# Shaping a nanobody against a bacterial DUF4180 protein

The target was a bacterial protein containing a DUF4180 domain. The site approached by the nanobody consisted mainly of helices, with adjoining loops and a little of one strand.

Target sequence: MPDIVMELHGMPVLVCAAEGPKLADEAAALDLIGEAMYAGAQWVSVPVERVAEDFFLLRTGLAGEIAQKFVNYRLCLTIVGDISHHVASSTALRDFVFETNRGRQLWFVTTPDEFAERLRPRTSGPTSQPRPEAGASADSGA

Starting nanobody: DVQLQASGGGSVQAGGSLRLSCVASQNLSRFFLMGWYRQVPGSQRERVALIFLEAIEYAGSVEGRFTISRDNAKNSIYLQMNNLKPEDSAVYYCRAIGSGSYWGQGTQVTVSS

A model of the two together, with the target as the first chain:
Amino acid sequence: MPDIVMELHGMPVLVCAAEGPKLADEAAALDLIGEAMYAGAQWVSVPVERVAEDFFLLRTGLAGEIAQKFVNYRLCLTIVGDISHHVASSTALRDFVFETNRGRQLWFVTTPDEFAERLRPRTSGPTSQPRPEAGASADSGA
Amino acid sequence: DVQLQASGGGSVQAGGSLRLSCVASQNLSRFFLMGWYRQVPGSQRERVALIFLEAIEYAGSVEGRFTISRDNAKNSIYLQMNNLKPEDSAVYYCRAIGSGSYWGQGTQVTVSS
């Protein structure tokens, strides 16, 4: 089953299939980033089956290296699936997941429906904007 | 083994400013997440500001008044707190997450009306 691009709440998302090359290094991350950019996606959704185990071992540095590439290319990444056994074995991973899930760059969700709900534009005060063309050009891109 | 040492707290009148510093015992490049949290006695610790790689996020209650920054040469992160309010009074903690999850010692901020 190929990767597909779909629009969730006005957000173009590259939805990766469960089958395909594993997200195991920077080269794999750049391949997904290239696919997303070609398709015009702003988010990449990767099922946990396509994520190398070393990603969840924070001391390997893999999570940071991969996340850095997505940040550098202004793309957001979501891992979809059950990671409870990884979180149960590492306090650092639990804390990392908790903090990144409260941000806007890297998410860990259990199901595709949960991902879609998180993408729904949410008002967290007067600064909430669904398409921040001004925010994207103002001070973040310099 | 990572040590984080926070400093720069103190007493200030409402409307004043303070700058908190947190020095890490290792290069900041070893951390994926760095940030500032605060706690009032009897409450849970709340996130104030976070750096995730190059992305920065603030709690809504401090946005526009507080600025987080880092100086890699000094292995330090900072929290510039302007226009302080009595509700900003708390013990402030820095945090870093990399291969492990680390907290600094608290530094007290007291804002009098």

All structures and effects described here were predicted by computation, and none was measured. Numbering is sequential along each chain and follows no antibody scheme.

At the start, the binder's F32, L33, F52 and I97 gathered around target F96, while its Y37, R47, R95 and S101 made polar contacts with the target's acidic pair, D95 and E99. Each design was made from and compared with the reference, the best sequence so far.

## 1. R30→K

Binder R30, in CDR1, had no lasting contact with the target. The prediction was that R30→K left binding about the same. Lysine made no steady contact either, which probably explained the indifference. The starting nanobody remained the reference.

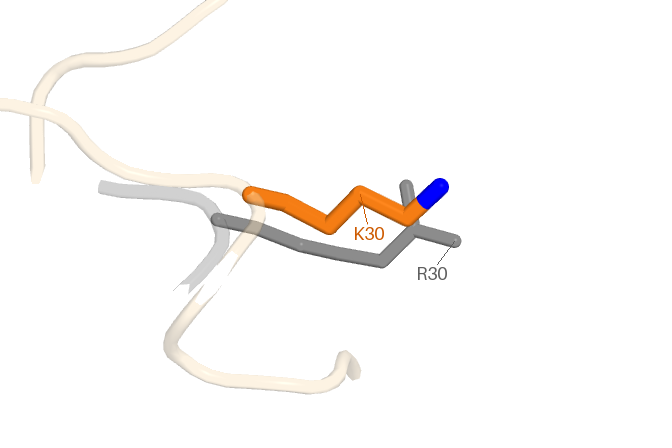
R30→K, with the old side chain gray and the new one orange; target residues, blue in other close-ups, are too distant to appear. Each close-up shows one of several predicted models, with close polar atoms joined by dashes; the description keeps to bonds found in a majority of the models.

## 2. L33→N

Binder L33, in CDR1, lay against target F96 and E99. The predicted outcome of L33→N was a loss of binding. Asparagine touched only F96, although binder I97 picked up a contact with E99. A polar amide was probably a poorer partner than leucine for the aromatic ring. Leucine was kept.

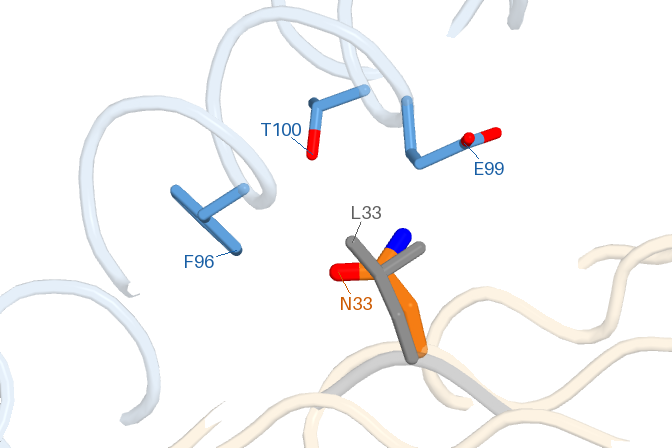
L33→N beside target F96, E99 and T100.

## 3. M34→L

Binder M34, also in CDR1, made no steady target contact. As modelled, M34→L probably made no real difference to affinity. Leucine likewise stayed out of the interface, so this exchange of hydrophobic residues apparently offered the target nothing new. The reference stood.

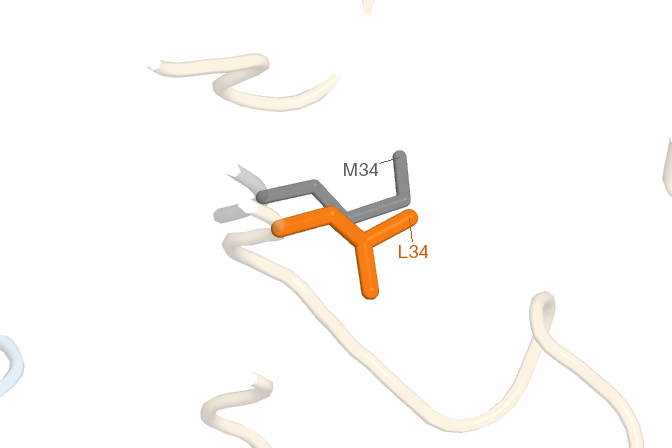
M34→L, with no target residue near enough to draw.

## 4. S101→D

Binder S101, in CDR3, rested against target D95 and hydrogen-bonded to it. Following S101→D, predicted binding was greatly reduced. The nanobody could not be placed with confidence, leaving its contacts unknown. A small, neutral hydroxyl plausibly suited the space beside D95 better than a larger, charged group. Serine stayed.

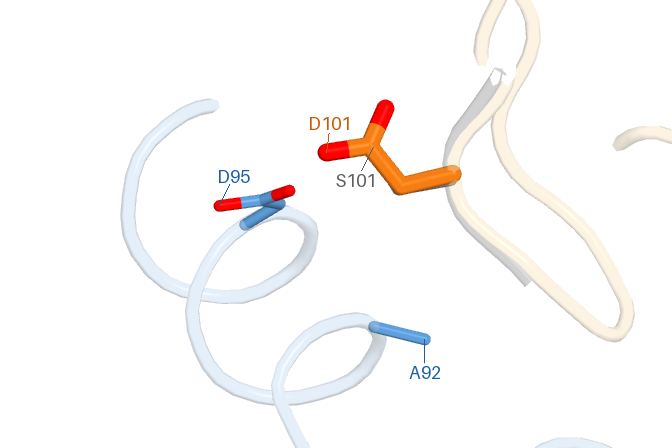
S101→D laid onto the earlier design's pose, with target A92 and D95.

## 5. S99→P

Binder S99, in CDR3, leaned on target R59. The computed outcome of S99→P for engagement of the target was an improvement. Proline still touched R59, and the nanobody shifted on the site. Because its ring restricts the backbone, proline may have held the loop in a favorable shape, though the contact alone did not explain the gain. This design became the reference.

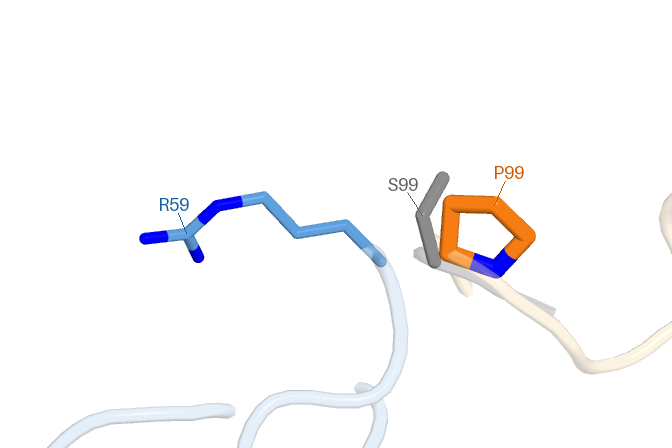
S99→P beside target R59, with the old binder laid onto the new pose.

## 6. S101→R

In the new reference, binder S101 still touched and hydrogen-bonded to target D95. The prediction was that S101→R weakened binding severely, and no reliable pose emerged. Arginine can pair with aspartate, yet both charges had now fared badly here. Charge repulsion alone could not explain both results, which suggested a need for a small, neutral residue. The substitution was dropped.

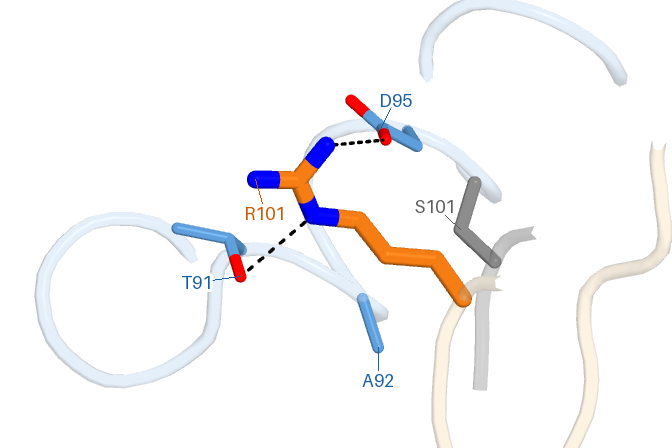
S101→R near target T91, A92 and D95.

## 7. L50→F

Binder L50, in CDR2, had no consistent partner on the target. The modelled outcome of L50→F was a gain in binding. Phenylalanine reached target E99, the pose shifted, and binder E57 gained packing and a salt bridge with target R104. The larger ring probably filled space that leucine had left open. F50 joined P99 in the reference.

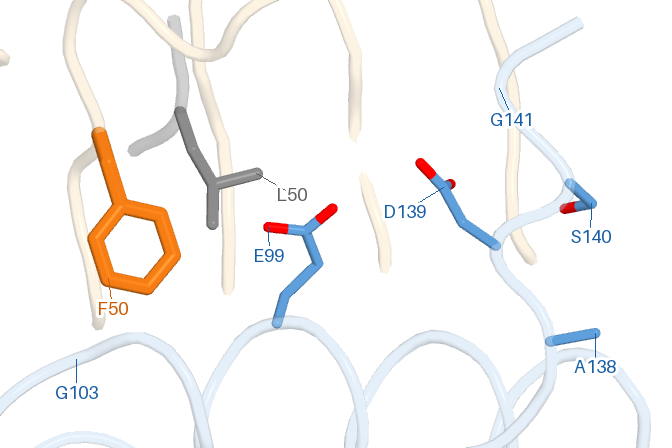
L50→F with target E99, G103, A138, D139, S140 and G141.

## 8. R95→G

Binder R95, in CDR3, formed salt bridges with target D95 and E99. For R95→G, the prediction pointed to a large loss of affinity. Glycine made no lasting contact, and binder F50 also lost its hold on E99. Removing the positive side chain likely deprived the two neighboring carboxylates of a shared partner. Arginine was retained.

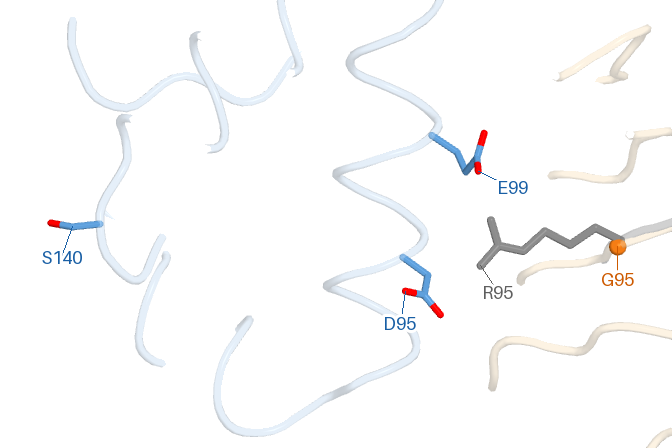
R95→G with target D95, E99 and S140.

## 9. G98→L

Binder G98, in CDR3, only grazed target L58 and A92. Following G98→L, computed binding fell sharply, and the complex had no trustworthy arrangement. There may have been no room for leucine, or the loop may have needed backbone angles that glycine adopts most easily. The reference was unchanged.

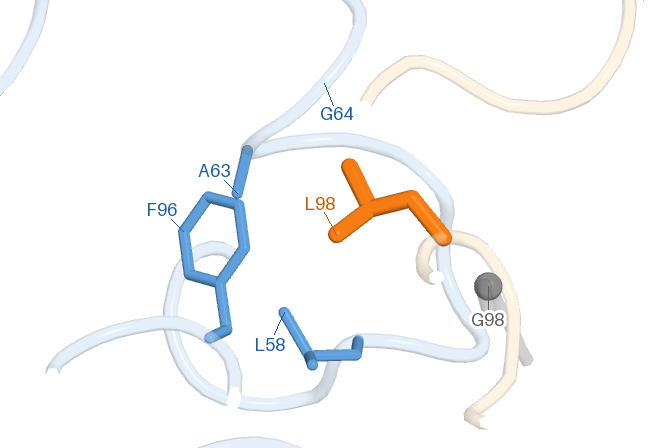
G98→L near target L58, A63, G64 and F96.

## 10. F52→L

Binder F52, in CDR2, nestled among target A67, F96, T100, Q105 and L106. The expected outcome of F52→L was poorer engagement of the target. Leucine kept only F96 and T100, and binder F50 parted from target E99. Hydrophobicity alone seemed insufficient, since the broad ring spanned a patch that leucine could not cover. Phenylalanine stayed.

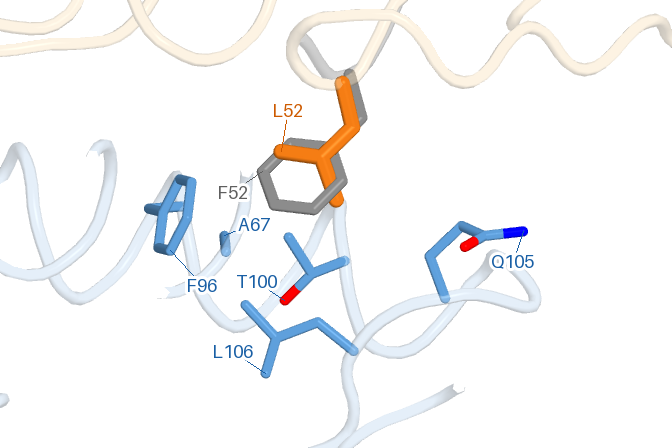
F52→L among target A67, F96, T100, Q105 and L106.

## 11. L33→K

Binder L33 now sat against target F96 and T100. The prediction was that L33→K greatly weakened binding. No dependable pose was found, but placing a charge between packed surfaces would be costly because it must shed water. Together with the asparagine result, this suggested a preference for a nonpolar side chain. Leucine was again kept.

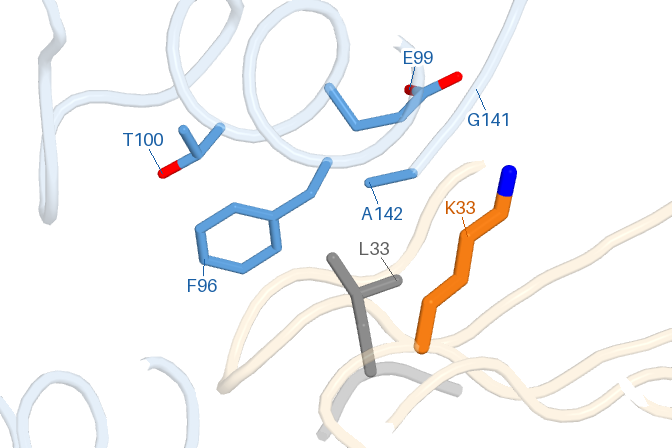
L33→K with target F96, E99, T100, G141 and A142.

## 12. E54→T

Binder E54, in CDR2, lightly brushed target Q68, V71 and N72. The predicted outcome of E54→T was stronger binding. Threonine packed against Q68 and hydrogen-bonded to it, while binder L53 gained a contact with target G64. A short polar side chain probably let the loop settle more closely against the helix. T54 was carried forward in the reference.

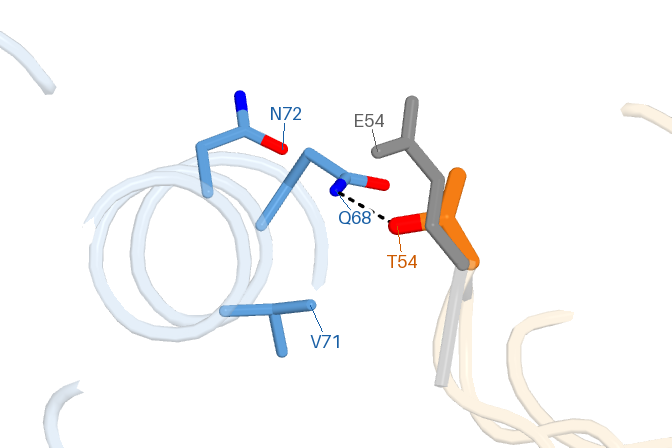
E54→T beside target Q68, V71 and N72.

## 13. A59→Q

Binder A59, in CDR2, lacked any steady target contact. By the computed comparison, A59→Q probably had little effect on affinity. Despite its longer reach, glutamine found no stable partner, suggesting that this position lay outside the working interface. It was not adopted.

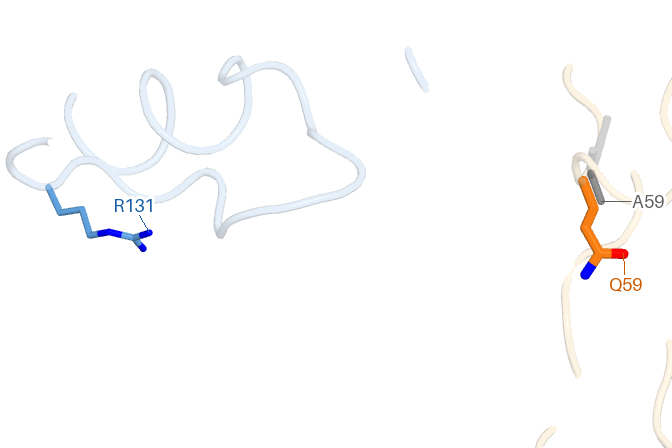
A59→Q with target R131.

## 14. T54→H

Binder T54 met target Q68 through both packing and a hydrogen bond. Following T54→H, modelled binding was reduced. Histidine preserved the bond but lost the packing, and binder L53 left target G64, although binder L33 gained a contact with target E99. Like glutamate, histidine may have been too large for a snug fit. Threonine remained.

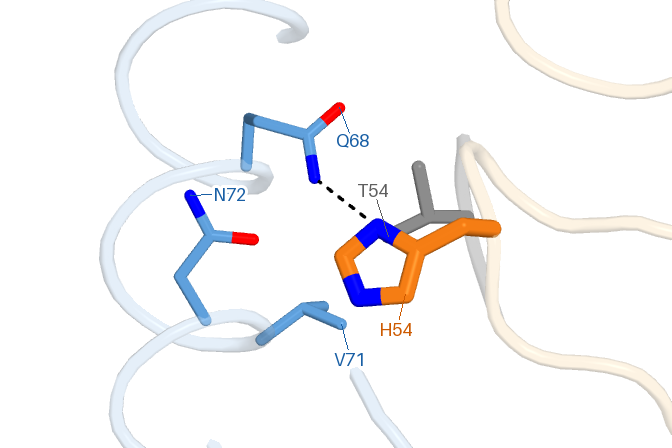
T54→H beside target Q68, V71 and N72.

## 15. E57→I

Binder E57, in CDR2, lay against target loop residues G103 and R104, forming a salt bridge with R104 and a hydrogen bond to its backbone. The predicted outcome of E57→I for engagement of the target was a loss. Isoleucine merely skimmed target Q105. Binder L33 traded target T100 for E99, while binder L53 and T54 lost their packing against target G64 and Q68, respectively. Losing the polar anchor apparently unsettled other parts of the interface. Glutamate was kept.

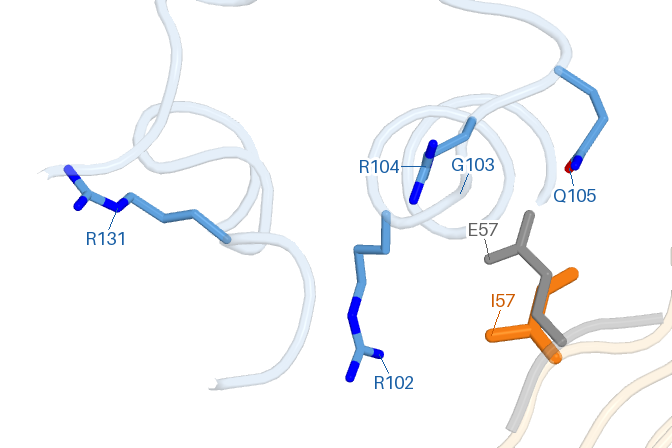
E57→I with target R102, G103, R104, Q105 and R131.

## What the target wants from a binder

The best sequence was design 12, carrying L50→F/E54→T/S99→P. Its predicted binding was far better than that of the starting nanobody, and its interface was modelled with confidence.

Final nanobody: DVQLQASGGGSVQAGGSLRLSCVASQNLSRFFLMGWYRQVPGSQRERVAFIFLTAIEYAGSVEGRFTISRDNAKNSIYLQMNNLKPEDSAVYYCRAIGPGSYWGQGTQVTVSS

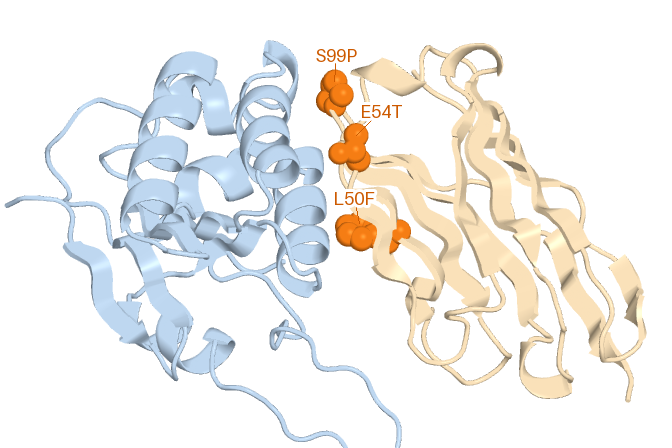
The final complex, with the target pale blue, the binder pale orange and the side chains changed by L50→F/E54→T/S99→P as orange spheres.

The predictions favored nonpolar cover around target F96, with leucine at binder position 33 and a broad aromatic ring at 52. Binder F32 and I97 completed this cluster but were never varied. Beside it, the predictions favored complementary charges: binder R95 for target D95 and E99, and binder E57 for target R104. The binder's framework residues Y37 and R47, also untested, made further polar contacts with E99.

Around that core, the preferred binder residues were phenylalanine at 50 to reach target E99, compact threonine at 54 to bond with target Q68, and proline at 99 against target R59. The substitutions tried at binder positions 30, 34 and 59 mattered little. The predictions argued against polar or charged residues at 33, a smaller side chain at 52, bulk at 54 or 98, removal of the charges at 57 or 95, and a larger residue of either charge in place of serine at 101.